The target is an arsenate reductase family protein from an unclassified Helicobacter.

Target sequence: MQETLSIYGIKNCNTMKKAFDFLESKGVPFVFIDYKKIPPSKEFLKEVLKDVSIDILLNKKGTTYKTLDSKPSTQEEILEFLCQKPSAIKRPLVKYQGRFYIESLENILQGP

Starting nanobody binder, numbered sequentially along the chain rather than by an antibody scheme: EVQLVESGGGLVQAGGSLRLSCVASGIIVSDDIMAWYRQPPGNERDWVATIVGDYTLYADSVKGRFTVSRDNAKNTLYLQMNSLEPEDTATYYCWDTRTKIWGQGTLVTVSS

Modelled complex:
Amino acid sequence: MQETLSIYGIKNCNTMKKAFDFLESKGVPFVFIDYKKIPPSKEFLKEVLKDVSIDILLNKKGTTYKTLDSKPSTQEEILEFLCQKPSAIKRPLVKYQGRFYIESLENILQGP
Amino acid sequence: EVQLVESGGGLVQAGGSLRLSCVASGIIVSDDIMAWYRQPPGNERDWVATIVGDYTLYADSVKGRFTVSRDNAKNTLYLQMNSLEPEDTATYYCWDTRTKIWGQGTLVTVSS
Repeated sequence: MQETLSIYGIKNCNTMKKAFDFLESKGVPFVFIDYKKIPPSKEFLKEVLKDVSIDILLNKKGTTYKTLDSKPSTQEEILEFLCQKPSAIKRPLVKYQGRFYIESLENILQGP
Repeated sequence: EVQLVESGGGLVQAGGSLRLSCVASGIIVSDDIMAWYRQPPGNERDWVATIVGDYTLYADSVKGRFTVSRDNAKNTLYLQMNSLEPEDTATYYCWDTRTKIWGQGTLVTVSS
């Protein structure tokens, strides 16, 4: 039985709405993992880092990061920050068959 | 080393059918999100179809005429093309979304 797409993020977000709308319009089933209901652990984020660089995973363009007095610099500092403030994780985070992607669903499913 | 090898292209009259094959090595076809693209002469490469698990997506121009499938035992992706039109004339490419590898392409020419 094939694994279903898992889409991680925060529900009330335009980027996430676009991802959901795209998948629904194409009839592709998915499971949404809401960070507010299932907070990311460091262990989870370390698994993501096997496929996605720390520089891509951390959303440096969002207000959560930009308003920090002191920016995390080491990998451990960044992971701890993302666990505490998952809104700073780049969205959408897509999982399929144990692999992680940070790209638009359009790019993942209809290519470059 | 990942390699995708397309075959099955050729000359066919409008209304005819062809089945393209993409034999993969270095990946497992059933584990990846895979796609077919085509490049008409003198034009950009266009998305044709994608398979993710048991789900398939098609460009509007080929819906109802083309079917993407796979044979896990042969580690092969297929594109069944029915009711071919001259506008389907293109080099067809296999694409693996995880590794971002293209095949070499197979030419399909549809005569009127």

Every structure and binding effect described here is predicted by computer, and none has been measured.

The binder's G53, in CDR2, hydrogen-bonds through its backbone to the target's Y96. Does the swap G53->Q help, hurt or make no difference? It is predicted to hurt. The variant finds no reliable placement on the target, so its contacts are unknown. Glycine has no side chain, and adding one may crowd this close backbone approach. The starting sequence remains the working design, the one to beat.

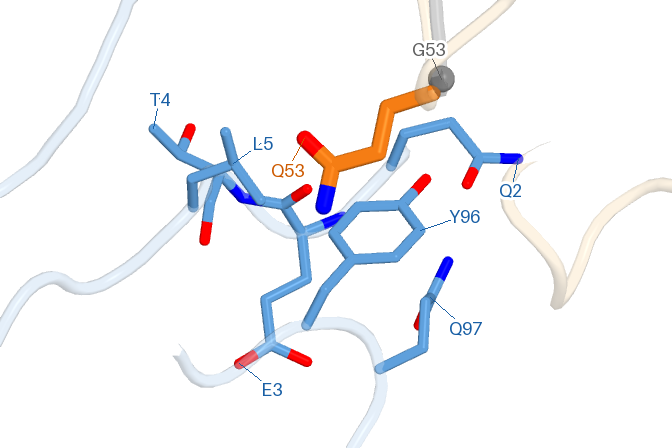
G53->Q laid onto the earlier pose near target Q2, L5, Y96 and Q97, with the old side chain gray, the new one orange and target residues blue. Throughout, dashed lines are the polar contacts of just the one model drawn; a bond that most other predictions lack is treated as absent in the text.

In CDR1, the binder's S30 only grazes the target's Y96 and Q97. Does S30->Y affect binding? It seems to: predicted binding weakens, and the swap is dropped. The modelled complex becomes uncertain. A large ring may not fit where serine does, though such faint contacts explain little.

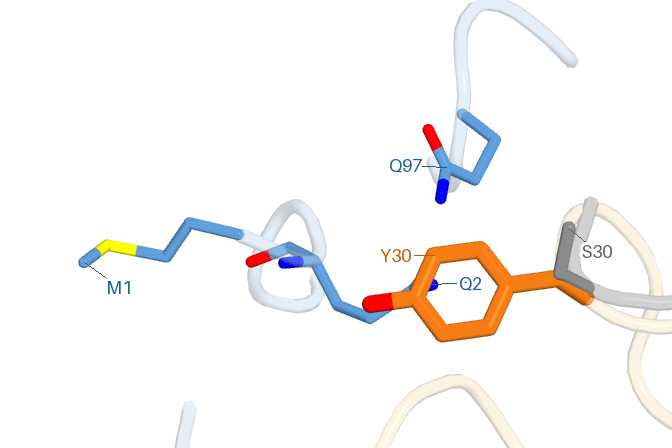
S30->Y laid onto the earlier pose, with target M1, Q2 and Q97.

The binder's Y55, in CDR2, rests against P29 in a target loop. Where should Y55->T rank against the working design? Far above it in predicted binding, so this becomes the working design. Threonine touches the target's V28 instead, and the binder's V52 gains contact with target L109. The smaller side chain probably lets CDR2 settle closer to these hydrophobic residues.

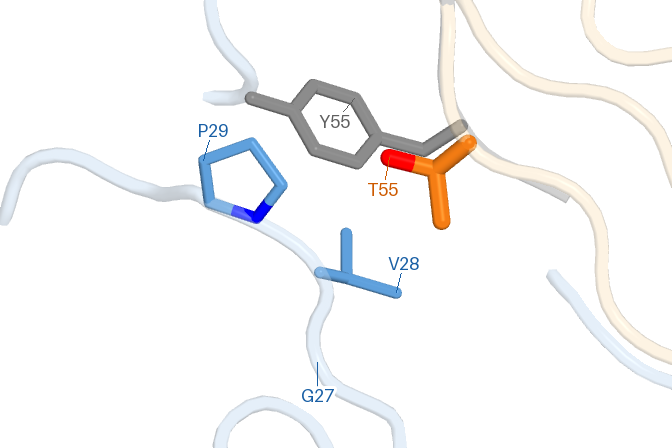
Y55->T beside target G27, V28 and P29.

The binder's W95, in CDR3, lies against P112, the last residue of the target sequence. Which way does W95->R shift affinity? Sharply downward, by prediction, and tryptophan stays. No dependable binding arrangement emerges. Proline rings sit well on aromatic faces, and a flexible, charged arginine is probably a poor substitute for that surface.

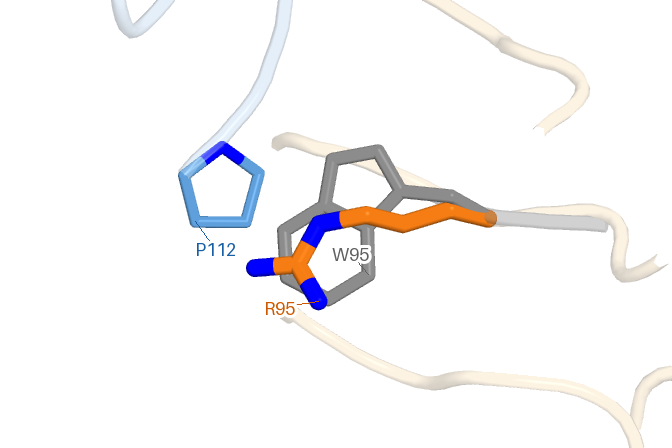
W95->R laid onto the earlier pose, with target P112.

Return to the binder's G53 and its backbone bond to target Y96. Which binds more tightly, G53->H or the working design? The working design, by a wide predicted margin. As with glutamine, the binder's position becomes doubtful. Both results suggest that this spot needs glycine's small size or its freedom to bend the backbone.

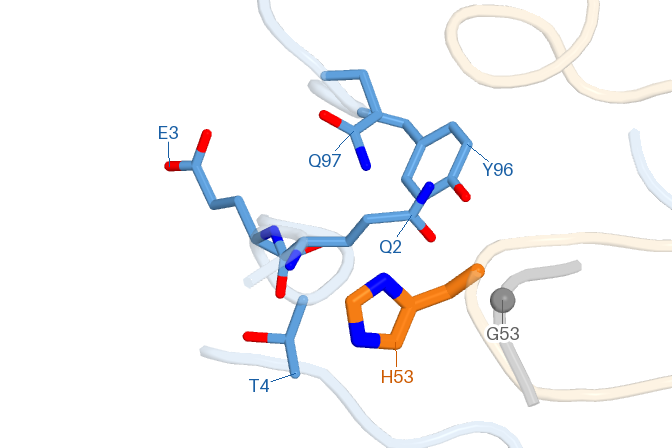
G53->H near target Q2, E3, T4, Y96 and Q97.

The binder's T55 now touches the target's V28. Is the interaction likely to be reinforced by T55->I? No, it is likely undermined, and threonine is kept. Isoleucine meets target P29, as tyrosine did, while binder L57 loses target K26 and binder W95 loses target P112. Both larger residues seem to seat the binder less well, so a hydrophobic neighbor does not guarantee that a greasier side chain will pay.

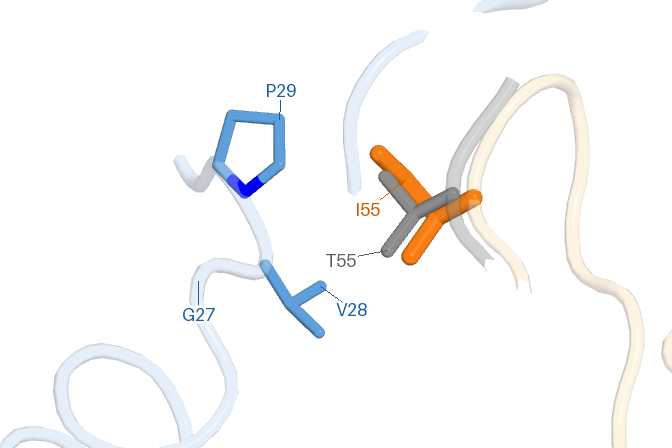
T55->I beside target G27, V28 and P29.

The binder's T50, in CDR2, both touches the target's helical L109 and hydrogen-bonds to its backbone. Is T50->M helpful, harmful or neutral? Very harmful to predicted binding, and it is set aside. The variant cannot be placed with confidence. Methionine is hydrophobic, but it is longer and has no hydroxyl, so it probably gives up the bond and crowds the site.

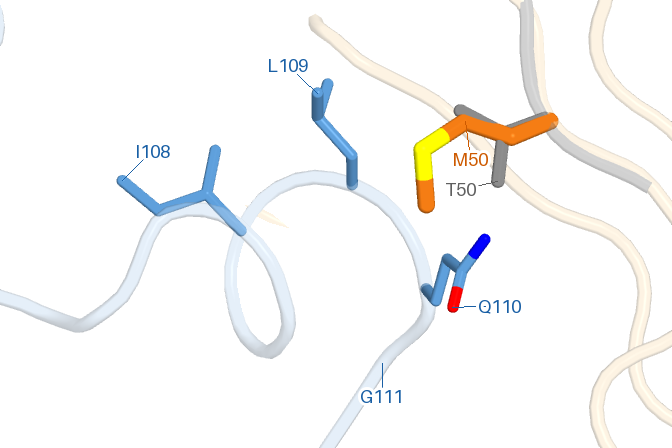
T50->M laid onto the earlier pose, with target I108 through G111.

Asparagine can form hydrogen bonds too. Does T50->N change how the binder holds the target at L109? It seems to: computed binding weakens greatly, again without a trustworthy complex, and T50 stays. Taken with methionine, this suggests that neither polarity nor hydrophobicity is enough alone. Threonine offers a hydroxyl and a methyl group, both at short reach.

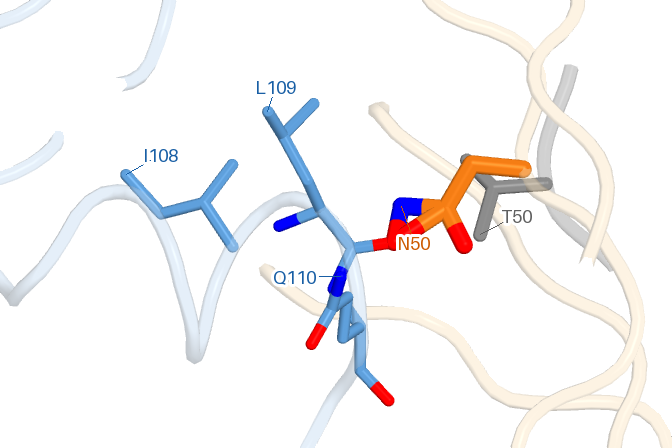
T50->N beside target I108, L109 and Q110.

The binder's D31, in CDR1, brushes the target's Y96 and Q97. How should D31->T rank in binding? Above the working design in the prediction, and it takes over that role. Threonine makes a firmer contact with target Q97, and the binder's R98 gains a hydrogen bond to the backbone of the same residue. A neutral side chain may settle against this loop more easily than aspartate, whose charge favors staying in water.

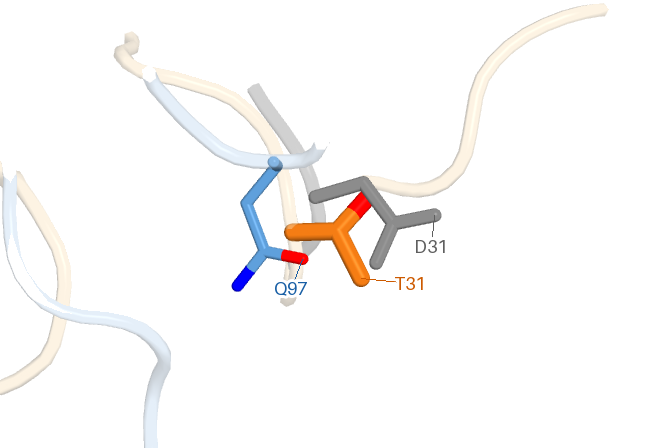
D31->T beside target Q97.

Besides that bond to target Q97, the binder's R98, in CDR3, leans on the target's R99 and bonds to it through its own backbone. In which direction does R98->K move affinity? Downward; affinity likely drops, and the swap is not kept. Lysine retains both interactions with target R99 but loses the bond to Q97. A new bond from binder T97 to the backbone of target I108 apparently does not compensate. Lysine may simply offer less than arginine while still placing a positive charge beside another.

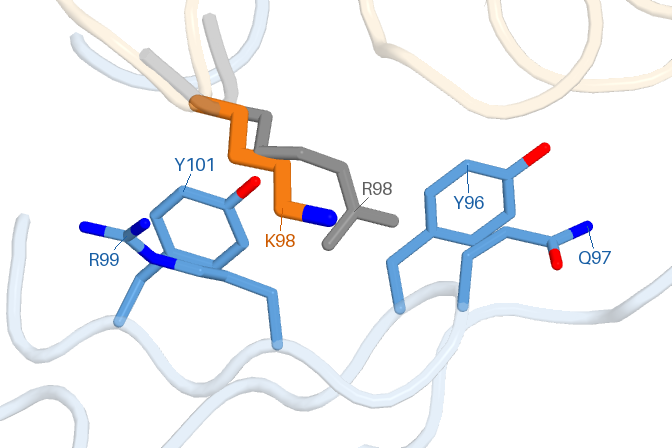
R98->K among target Y96, Q97, R99 and Y101.

Consider again the binder's W95, lying against target P112. Which holds the target more tightly, W95->Y or the working design? The working design is predicted to, by far. Although tyrosine is aromatic, this variant has no settled position either. With arginine also falling short, the site appears to need the breadth or shape of tryptophan's double ring.

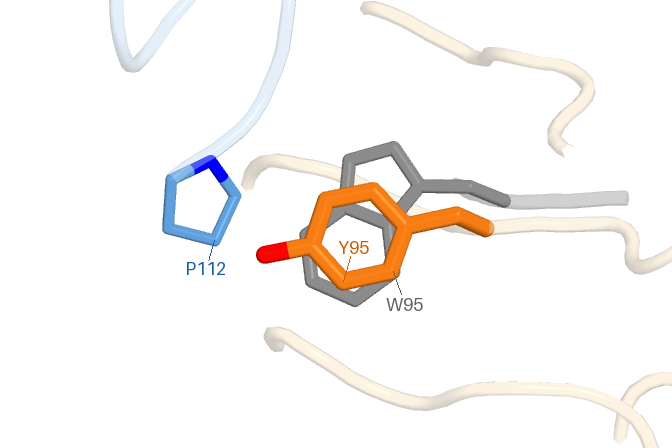
W95->Y beside target P112.

The binder's L57, in CDR2, nestles among the target's K26, V28 and L109. Is L57->R likely to strengthen the interaction? No, it is predicted to undermine it badly, and leucine stays. The modelling gives no clear binding mode. Arginine would bring a charge into a largely hydrophobic patch, next to an already positive lysine.

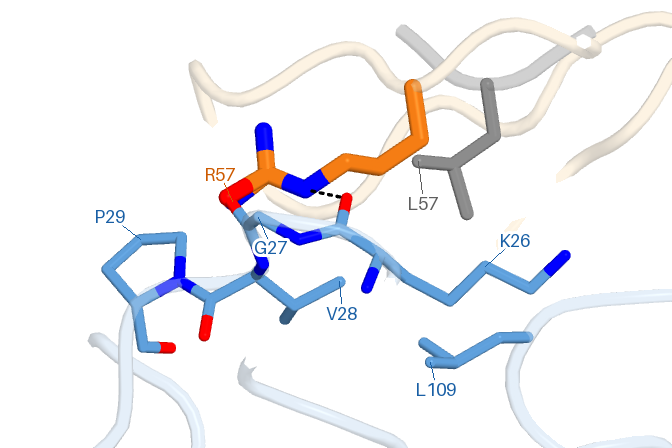
L57->R near target K26, G27, V28, P29 and L109.

At the same three-way contact, does the smaller, uncharged L57->T help, hurt or leave things alone? It hurts predicted binding greatly and is discarded. The complex is again uncertain, so charge cannot be the whole story here. Threonine is probably too short and polar to bridge the target's K26, V28 and L109.

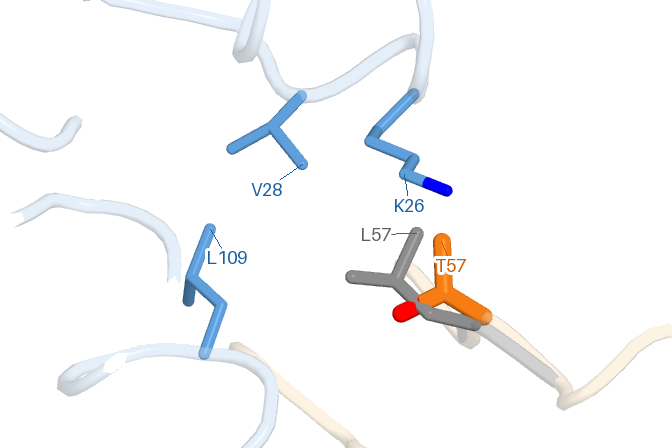
L57->T laid onto the earlier pose, with target K26, V28 and L109.

Methionine is hydrophobic and close to leucine in size. Does L57->M affect binding at this patch? It seems to: predicted binding falls steeply, with no convincing fit, and L57 remains. The contacts do not explain so large a loss from so mild a swap, but all three replacements point toward a need for leucine's particular branched shape.

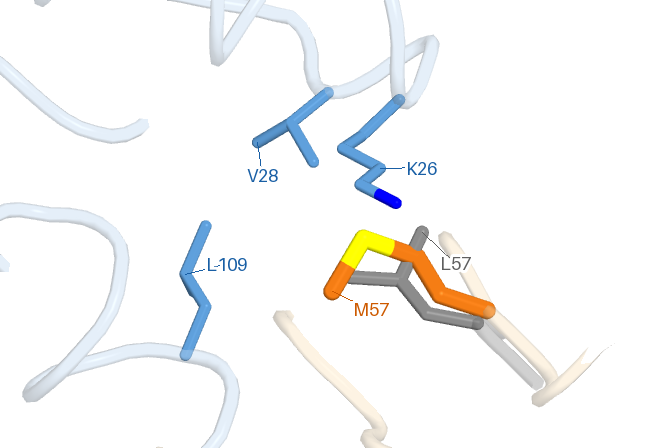
L57->M beside target K26, V28 and L109.

The binder's T97, in CDR3, touches Y101 on a target strand. Where does T97->W stand against the working design? Far below it in computed binding, so threonine is retained. The variant has no dependable position on the target. Two aromatic rings can stack well, but there is probably too little room here for tryptophan.

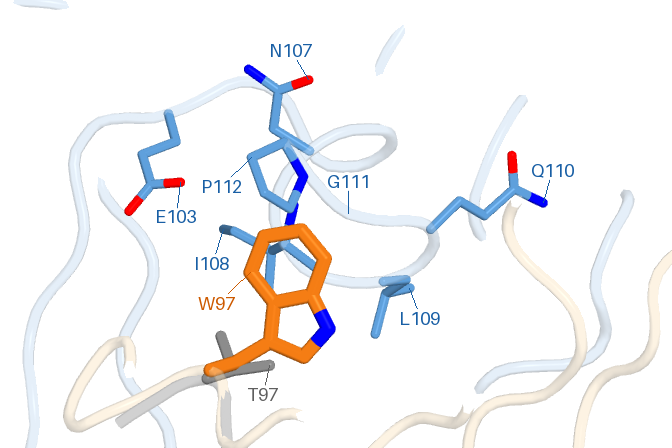
T97->W laid onto the earlier pose, with target E103 and N107 through P112.

The binder's K100, in CDR3, forms a salt bridge with E103 in a target loop. Which way would K100->N push affinity? Steeply downward in the prediction, and lysine is kept. How this variant would sit is unclear. Asparagine is shorter and neutral, so losing the charge pair is the likely cause.

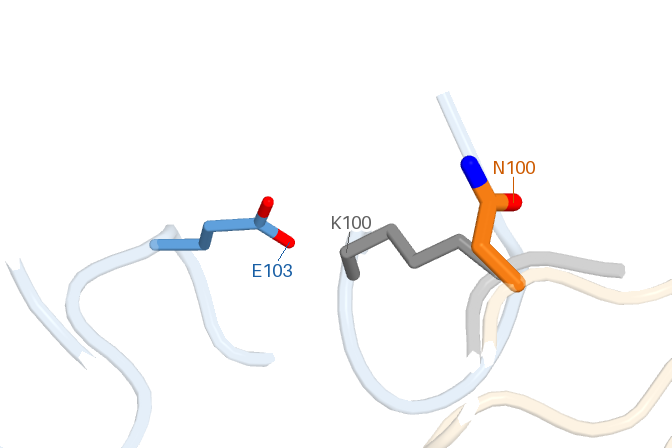
K100->N beside target E103.

Next door, the binder's T99 makes no lasting contact with the target. Which binds more tightly, T99->S or the working design? Neither; their predictions look equivalent, and the working design is unchanged. Serine also stays clear of the target, so removing a methyl group probably costs the interface nothing.

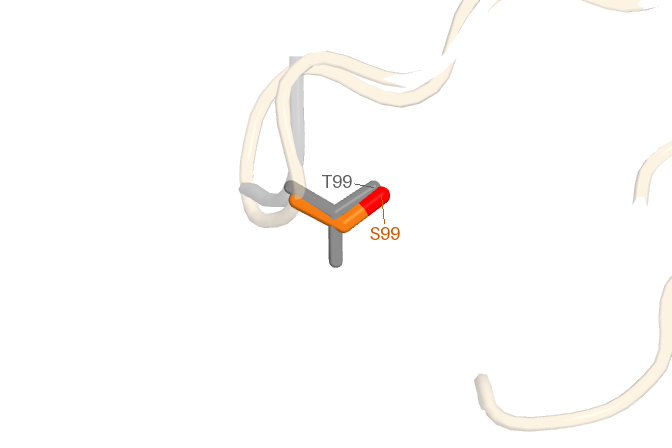
T99->S, with no target residue close enough to be drawn.

The binder's V52, in CDR2, touches both Y96 and L109 of the target. Is V52->T likely to reinforce binding? No, it likely weakens it a great deal, and valine stays. The predicted placement becomes unreliable. Threonine has nearly valine's shape but trades a methyl for a hydroxyl, which is probably costly to bury between two hydrophobic side chains.

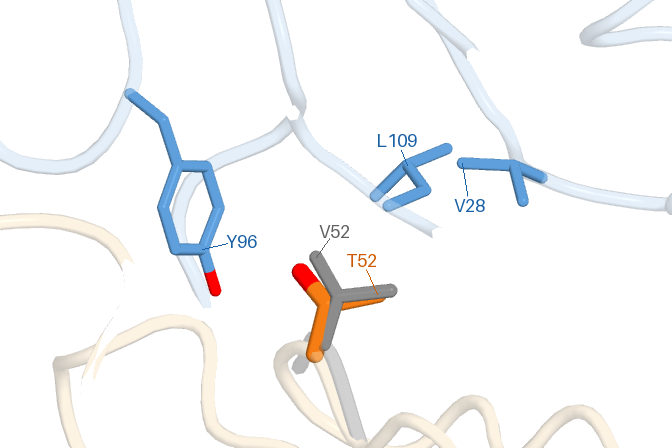
V52->T laid onto the earlier pose, with target V28, Y96 and L109.

The binder's R98 still bonds to the backbone of target Q97 and both touches and bonds to target R99. Does R98->Y help, hurt or do neither? It helps predicted binding and becomes the working design. Tyrosine gives up those hydrogen bonds but forms one with the target's helical D51, and lies against target D51, R99 and Y101. The binder's D32 gains a salt bridge with target R99, while binder I33 loses touch with target L109. Unlike lysine, tyrosine removes the positive charge and supplies a broad ring, which together probably outweigh the losses.

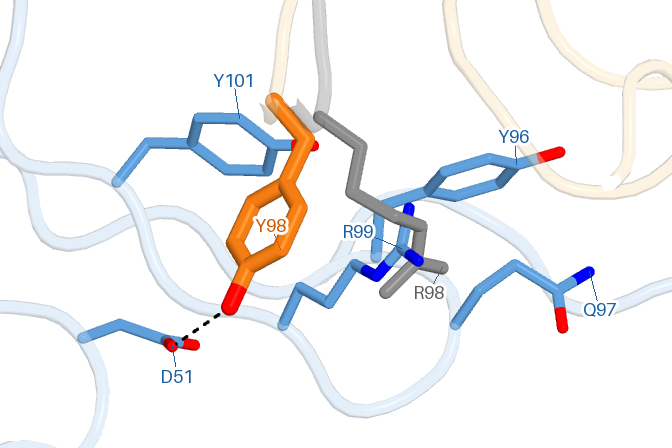
R98->Y among target D51, Y96, Q97, R99 and Y101.

The best design overall carries Y55->T + D31->T + R98->Y. It has a confidently modelled interface and is predicted to bind far better than the starting nanobody.

Final sequence: EVQLVESGGGLVQAGGSLRLSCVASGIIVSTDIMAWYRQPPGNERDWVATIVGDTTLYADSVKGRFTVSRDNAKNTLYLQMNSLEPEDTATYYCWDTYTKIWGQGTLVTVSS

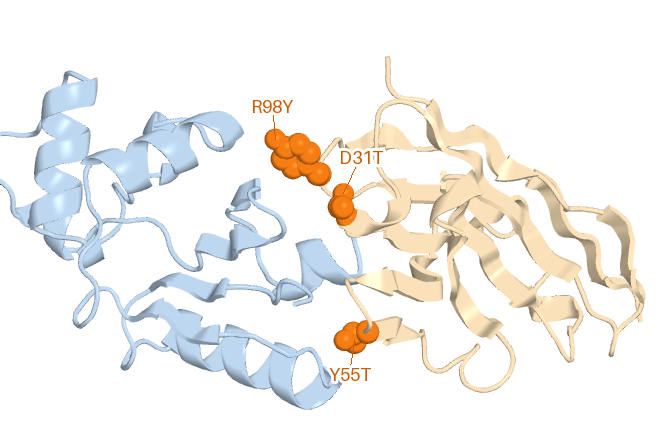
The whole final complex, with the target pale blue, the binder pale orange and the side chains changed by Y55->T + D31->T + R98->Y as orange spheres.

Against this target, the predictions favor closely fitted hydrophobic side chains over V28, Y96 and L109. The binder supplies valine at 52 and leucine at 57, with I33 also against target Y96. Around them, small residues do best: glycine at 53 for its backbone bond, threonine at 55 against target V28, and threonine at 50 to both touch and bond to target L109. At the target's chain end, the predictions favor tryptophan at binder position 95 against P112. The framework residues Y37, W47 and W102 also contact the target's Q110 to P112 stretch, though no swap tests them.

On the polar side, the predictions favor a neutral threonine at binder position 31 against target Q97, tyrosine at 98 reaching target D51, R99 and Y101, and lysine at 100 opposite target E103. The binder's D32 pairs with target R99. They disfavor added bulk at binder positions 30, 53, 55 and 97, polar groups at 52 and 57, and loss of the charge at 100. Even similar-looking substitutes at 50, 57 and 95 are best avoided, since the shape of a side chain appears to matter here as much as its chemical class.